# Tuning a minibinder against an ArsR/SmtB transcription factor

A lone tryptophan sits in a helix near the start of this target, an ArsR/SmtB family transcription factor from Vitreoscilla. Its broad ring offers both a surface for packing and an NH group for hydrogen bonding. Nothing here was measured in a binding experiment: every structure and outcome came from computational prediction.

Target sequence: MNSNQLMWQQSENVAQIYKLLSNPHRLMILCVLLEHQELCVGQLNRYIDLNASPLSQHLKILRDEGLVSPRKQGQTVFYHVSDPMISQLITFSKQLYCTDATV

Starting binder, 93 residues: SPDVFALFFALSGILFTLKFILRKGKKEIEEGGGKEEVKEQVKQARRPFRKAFDELLKETEENIEEAKDISEEEKERFRSKLEKLKKEFAELS

Structure prediction before any mutation:
């Protein structure tokens, strides 16, 4: 597989990821999941000030784009970040932002 | 304003990623890659980033003007930062 071919196939996905990250709730969901590895909706709701329906809608958007995946454990559904590229992009973008820290 | 912050985060990320793609394309040509093939691949890779940047730029301008939780002085700072990002993006296009 040509590395340039892989990058060109990834460009639309990466652009879409940044569009998804422009929503503060979706950005926080991904950051929290990366920090805690797996959380259910109830646990996420401790960090995200949304009602369950809007929170579930954001999770559906992230799942449909392949960024998070559910895992059933008993009767509870846990979510985790399932695209290795997303953790790199968020970490990389945080480094860019942190170097521009404000007072 | 978390909305404005997330939009600037996304705009900055798009700019940095585009700079990376352009730099990698130039390096590949220097290392003997097919010049016309690499140029076409870079051109195609830029399209989704240009589209995303334009959409987010418009949304950012609207959110700055509509924000009620920031002062007019803070709005002017955001406008100035946004103009810098627009200039950087234009230089890459």
């Amino acid at each position: 597989m040509n590395s340039n071919q892989l990058m060109w196939q990834q460009s639309e996905n990466v652009a879409q990821i940044y569009k998804l990250l422009s929503n503060p709730h979706r950005l926080m969901i991904l950051c929290v999941l990366l920090e805690h590895q797996e959380l259910c909706v109830g646990q996420l709701n401790r960090y995200i000030d949304l009602n369950a329906s809007p929170l579930s809608q954001h999770l559906k958007i992230l799942r449909d784009e392949g960024l998070v995946s559910p895992r059933k454990q008993g009767q509870t559904v846990f979510y985790h970040v399932s695209d290795p590229m997303i953790s790199q992009l968020i970490t990389f973008s945080k480094q860019l932002y942190c170097t521009d820290a404000t007072v | 304003s978390p909305d404005v912050f997330a939009l600037f985060f996304a705009l900055s990320g798009i700019l940095f990623t585009l700079k990376f793609i352009l730099r990698k394309g130039k390096k590949e040509i220097e290392e003997g890659g097919g010049k016309e093939e690499v140029k076409e691949q870079v051109k195609q890779a830029r399209r989704p980033f240009r589209k995303a940047f334009d959409e987010l730029l418009k949304e950012t301008e609207e959110n700055i003007e509509e924000a009620k939780d920031i002062s007019e002085e803070e709005k002017e700072r955001f406008r100035s930062k946004l103009e810098k990002l627009k200039k950087e993006f234009a230089e890459l296009s």

The starting binder met the target with two helices. The first ran from the target's Pro24 and Ser22, past Tyr18, to Met7 and the tryptophan, Trp8, and also touched a patch between Phe92 and Tyr97. The second lay along the target from Trp8 to Lys19. Each round made substitutions in the current lead, the best design up to that point.

Round 1. L56F replaced a leucine in the binder's second helix that rested against the target's Lys19. Predicted affinity fell sharply, and the starting design remained the lead. The binder could no longer be placed on the target with confidence, so there were no new contacts to read. A rigid phenyl ring may not fit where leucine lay against the lysine.

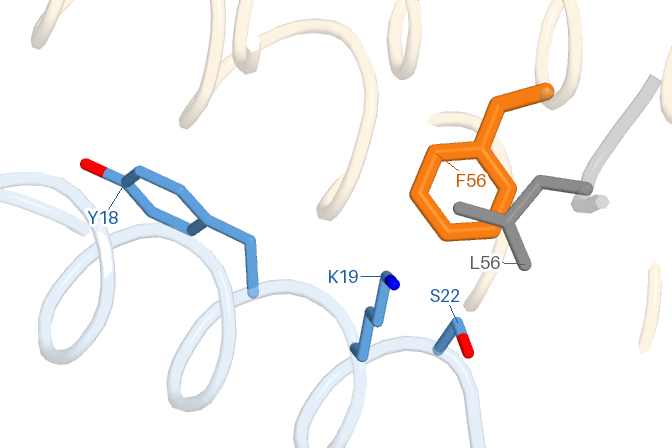
L56F near the target's Tyr18, Lys19 and Ser22, with the old side chain gray, the new one orange and target residues blue. Here and below, any dashes link polar atoms that lie close in one sampled model; some don't hold up in repeat predictions, and the text doesn't count them.

Round 2. A6T changed a first-helix alanine that nestled against the target's Ser22 and Pro24. The variant was expected to be a much weaker binder and was dropped. No reliable complex emerged. Threonine is larger and branches close to the backbone, so it plausibly crowded a spot where the two chains came very close.

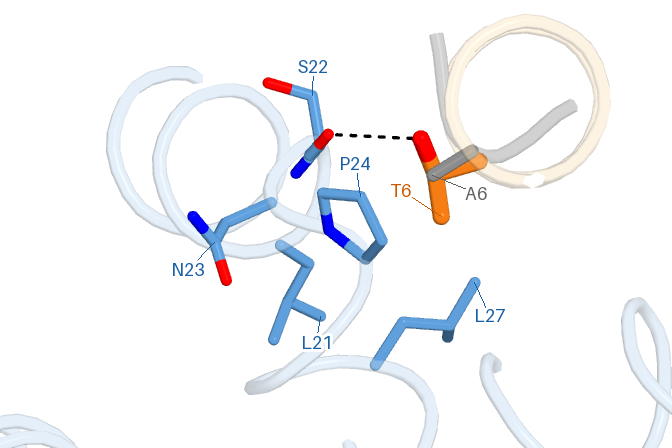
A6T beside the target's Ser22, Asn23 and Pro24.

Round 3. A45Y put tyrosine in place of a second-helix alanine that touched the target's Trp8. Predicted affinity was lower, and alanine stayed. The tyrosine reached Met7 as well as Trp8, but the binder's Gln41 and Val42 stopped packing against Trp8, and its Glu28 lost a hydrogen bond to the target's Asn4. The big ring seems to have made its contacts at its neighbors' expense.

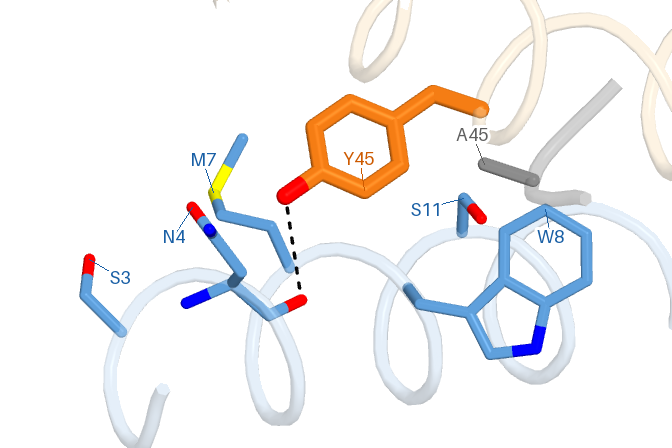
A45Y with the target's Asn4, Met7, Trp8 and Ser11.

Round 4. F5M and I14L came together in the first helix, where Phe5 had touched the target's Tyr97 and Ile14 its Tyr18. Predicted affinity rose, and both were carried forward. Met5 made no lasting contact, while Leu14 kept Tyr18 and added Ala15. The binder's Phe49 lost its contact with Ala15, and Glu28 its hydrogen bond to Asn4. Leucine suits a helix well and may have fitted this surface better, but neither substitution was tested alone.

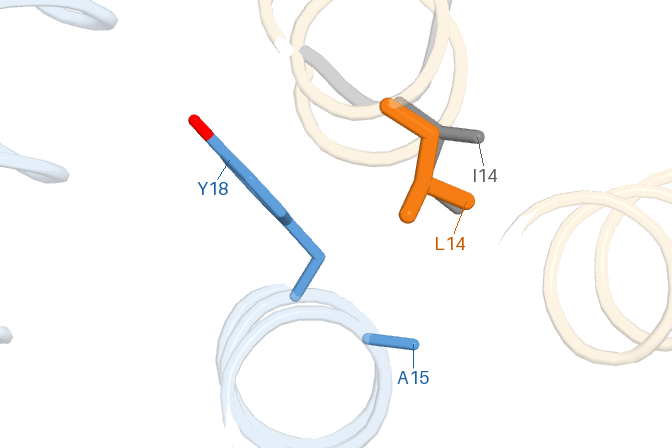
I14L next to the target's Ala15 and Tyr18.

Round 5. L56F was tried on the new lead, in which Leu56 still leaned on the target's Lys19. It was expected to hurt badly and was discarded. As in round 1, the prediction gave no trustworthy arrangement of the two chains. The repeat suggests that the trouble lay with phenylalanine at this site, regardless of the changes at binder positions 5 and 14.

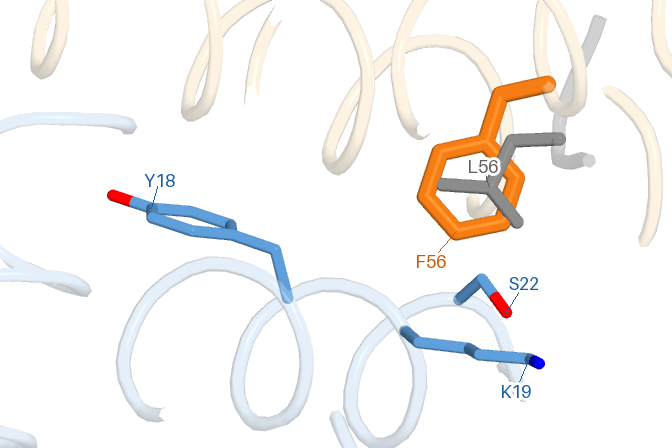
L56F alongside the target's Tyr18, Lys19 and Ser22.

Round 6. A6L returned to the alanine facing the target's Ser22 and Pro24, this time with leucine. Predicted affinity was far lower, so the current lead stood. The binder's placement again became uncertain. Leucine is nonpolar and comfortable in helices, unlike threonine, so the simplest reading of both results is that the site had little room beyond a methyl group.

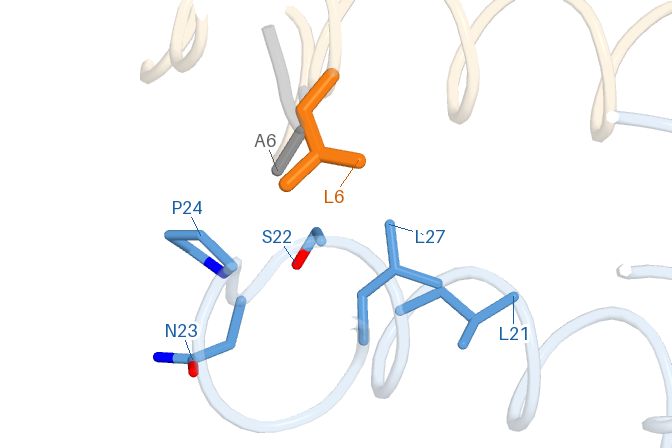
A6L near the target's Ser22, Pro24 and Leu27.

Round 7. F9I swapped out a first-helix phenylalanine that contacted the target's Leu21, Leu27, Ser93 and Tyr97. Predicted affinity was about the same, and the substitution was not adopted. Isoleucine kept only the contact with Tyr97. The contacts do not explain why that cost so little, though another hydrophobic side chain may simply have been adequate here.

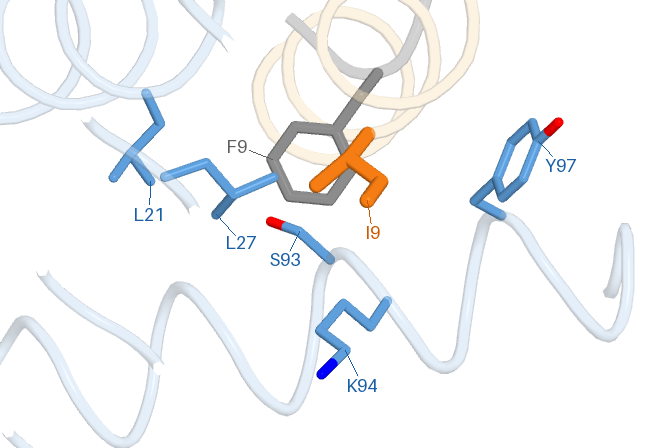
F9I among the target's Leu21, Leu27, Ser93 and Tyr97.

Round 8. A10N and P48V altered both helices at once. The binder's Ala10 had sat against the target's Ser22, and its Pro48 against Ser11 and Glu12. The pair was expected to make a much weaker binder, and neither was kept. No dependable binding mode was found. Asparagine may have crowded a close approach, or losing proline may have reshaped the second helix, but the two effects could not be separated.

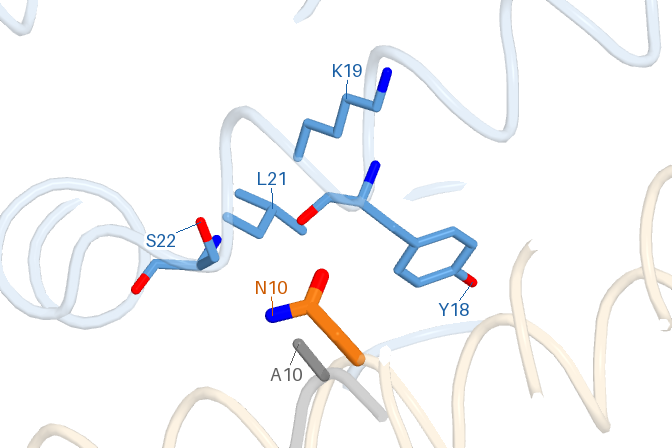
A10N with the target's Tyr18, Lys19, Leu21 and Ser22.

Round 9. P2I replaced the proline at the start of the first helix, which touched the target's Pro24. The variant was expected to be a stronger binder and became the current lead. Ile2 held the same contact, and farther along the helix the binder's Phe20 picked up the target's Met7. Isoleucine may have covered the Pro24 ring more fully or let the helix settle a little differently.

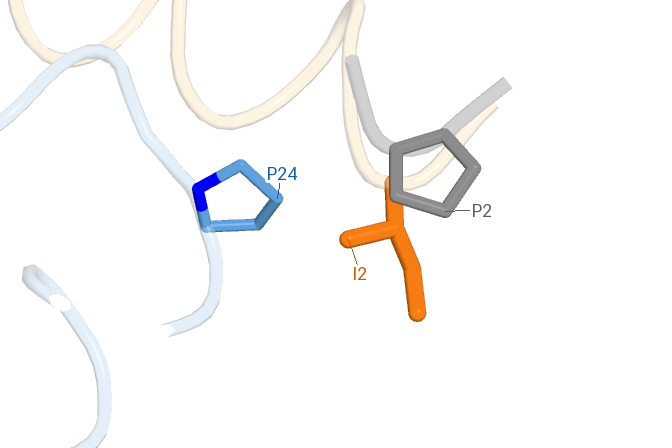
P2I beside the target's Pro24.

Round 10. V4A trimmed a first-helix valine that had no consistent contact with the target. Predicted affinity fell steeply, and valine was retained. Alanine made no such contact either, so the interface offers no explanation. The valine might have supported the binder's own fold, which has to hold the contacting residues in place.

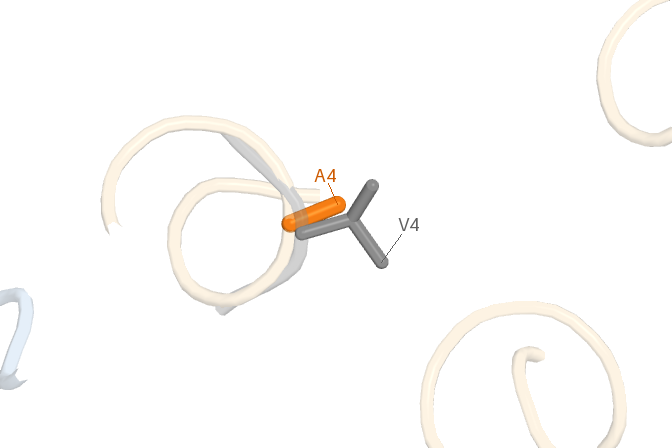
V4A, with no target residue close enough to be drawn.

Round 11. K24L exchanged a first-helix lysine, which only grazed the target's Trp8, for leucine. Predicted affinity was much lower, and the lead was unchanged. Leu24 found no stable partner on the target, while the binder's Thr17 lost its packing against Tyr18 and Glu28 its packing against Trp8. A greasy side chain at a probably exposed position may have disturbed how the helix sat.

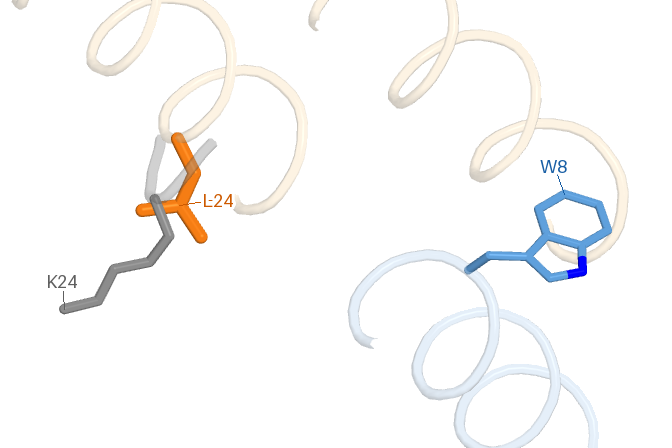
K24L near the target's Trp8.

Round 12. K24N and V42N introduced two asparagines near the target's Trp8, which Lys24 had brushed and Val42 had pressed against. Predicted affinity hardly moved, and the pair was not carried forward. Neither asparagine kept a regular target contact. The binder's Phe20 and Ile21 lost Met7, and Ile21 also lost Trp8, while Ala10 gained Tyr18 and Gln41 gained Asn4. Gains may have offset losses. At least in this pairing, binder position 24 did not need a positive charge.

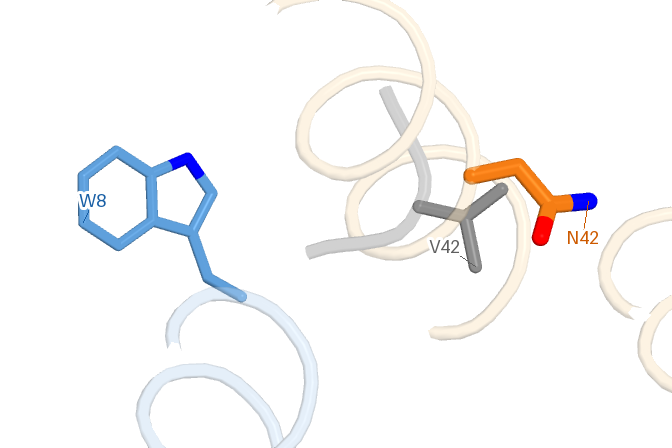
V42N next to the target's Trp8.

Round 13. V42L lengthened the second-helix valine that lay against the target's Trp8. This was expected to help, and it joined F5M, I14L and P2I in the current lead. Leu42 still packed against Trp8, although the binder's Phe20 lost touch with Met7. Leucine's longer reach probably gave a snugger fit to the ring, an improvement on a contact that round 12 had suggested was not essential.

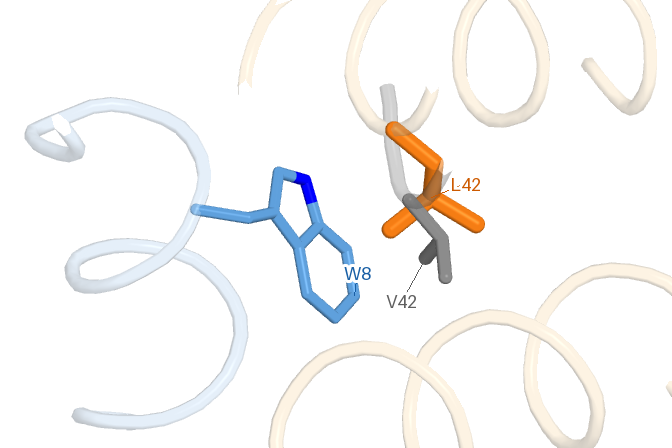
V42L beside the target's Trp8.

Round 14. K24L was made again, now with Leu42 present and Lys24 still only skimming the target's Trp8. The result was expected to be a far weaker binder, and lysine stayed. Leucine skimmed Trp8 too, and the binder's Phe20 regained Met7, so the contacts do not account for the drop. Taken with rounds 11 and 12, it suggests that this position preferred a polar side chain.

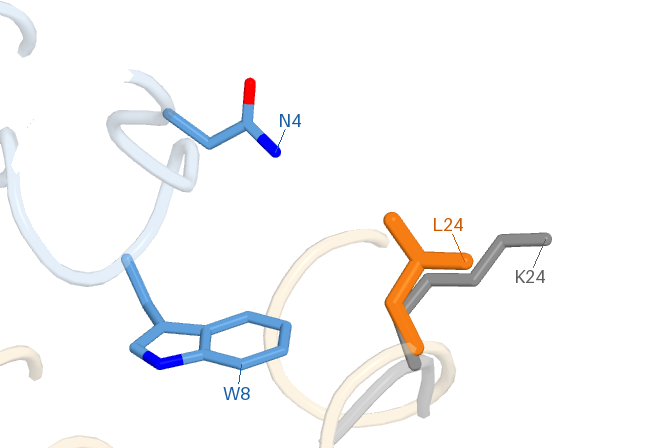
K24L with the target's Asn4 and Trp8.

Round 15. F20Q put glutamine in place of a first-helix phenylalanine that rested on the target's Phe92. Predicted affinity dropped a long way, and the variant was set aside. Gln20 made no persistent contact. The binder also lost the packing of Phe16 on Leu96 and of Leu56 on Ser22, plus the hydrogen bond from Gln41 to Trp8, while Phe9 gained Leu21. A polar amide was probably a poor replacement for ring-to-ring packing on this hydrophobic patch.

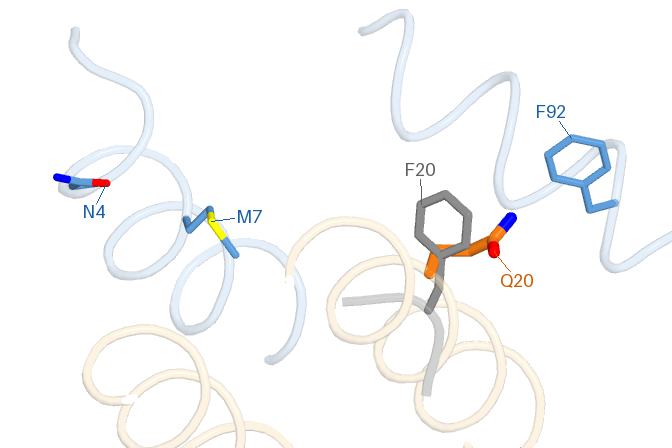
F20Q near the target's Asn4, Met7 and Phe92.

Round 16. F16G and A45Q changed a first-helix phenylalanine touching the target's Leu96 and the second-helix alanine touching its Trp8. Together they were expected to hurt greatly, and both were rejected. The binder shifted on the target. Gly16 made only glancing contact with Phe92 and Leu96, while Gln45 spread over Met7, Trp8 and Ser11. The binder's Ala10 gained Tyr18, but Ile21 and Leu42 came off Trp8, and Gln41 lost its hydrogen bond there. This echoed the apparent crowding in round 3, although glycine, which removes packing and destabilizes helices, could equally have been responsible.

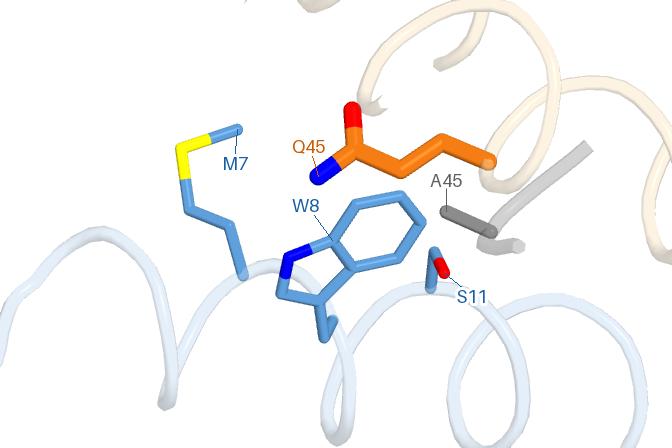
A45Q among the target's Met7, Trp8 and Ser11.

Round 17. S12E replaced a first-helix serine that sat against the target's Leu96 with glutamate. Predicted affinity was far lower, and serine was kept. Glu12 formed a hydrogen bond to the target's Tyr97 and Phe9 gained Leu21, but the binder's Phe16 and Phe20 lost Leu96 and Phe92, respectively. The new bond apparently could not repay the cost of placing a longer, charged side chain beside a hydrophobic patch.

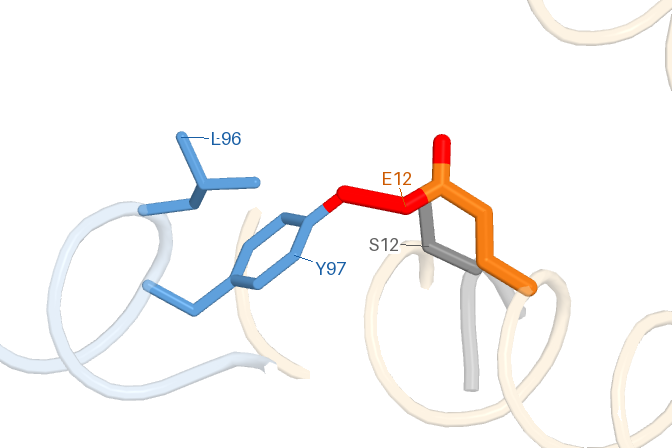
S12E beside the target's Leu96 and Tyr97.

The best design overall was the lead from round 13, carrying P2I, F5M, I14L and V42L. Its predicted affinity was far higher than that of the starting binder, and its interface was modelled with confidence.

Final binder: SIDVMALFFALSGLLFTLKFILRKGKKEIEEGGGKEEVKEQLKQARRPFRKAFDELLKETEENIEEAKDISEEEKERFRSKLEKLKKEFAELS

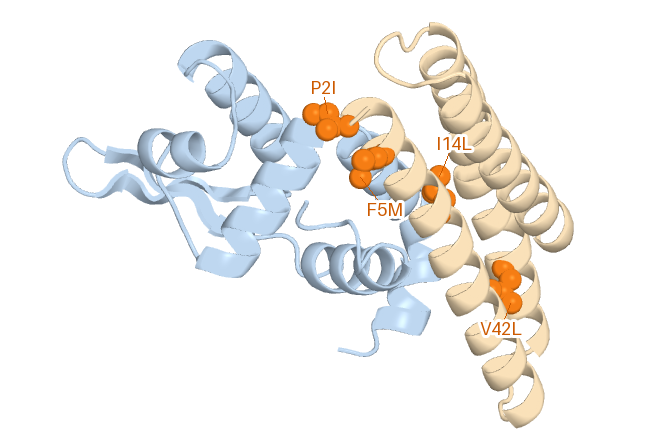
The whole final complex, with the target pale blue, the binder pale orange and the side chains that differ from the start as orange spheres.

For this target, the predictions favored a close-fitting collar around Trp8, formed by the binder's Ile21, Glu28, Val38, Gln41, Leu42 and Ala45, with Gln41 supplying a hydrogen bond. Leucine was preferred to valine at position 42, and position 45 did best when small. Along the middle of the site, the binder's Leu14 and Thr17 met Tyr18, the threonine through a hydrogen bond, while Pro48 and Phe49 covered Ser11, Glu12 and Val14. The target's Lys19 took a salt bridge from Glu55 and packing from Ala52 and Leu56.

Near the target's Ser22 and Pro24, the predictions favored isoleucine at binder position 2 and alanine at 6, and possibly at 10, which was changed only in a pair. The target's Phe92 and Leu96 were best served by phenylalanine at binder position 20, probably also at 16, and a small, uncharged residue at 12. Position 9 accepted either phenylalanine or isoleucine.

The changes to avoid in the binder, by the same predictions, were extra bulk at 6 or 45, phenylalanine at 56, glutamate at 12, glutamine at 20, leucine at the polar position 24, and trimming Val4. The modelled gains all came from modest exchanges among nonpolar side chains that left the tight spots small.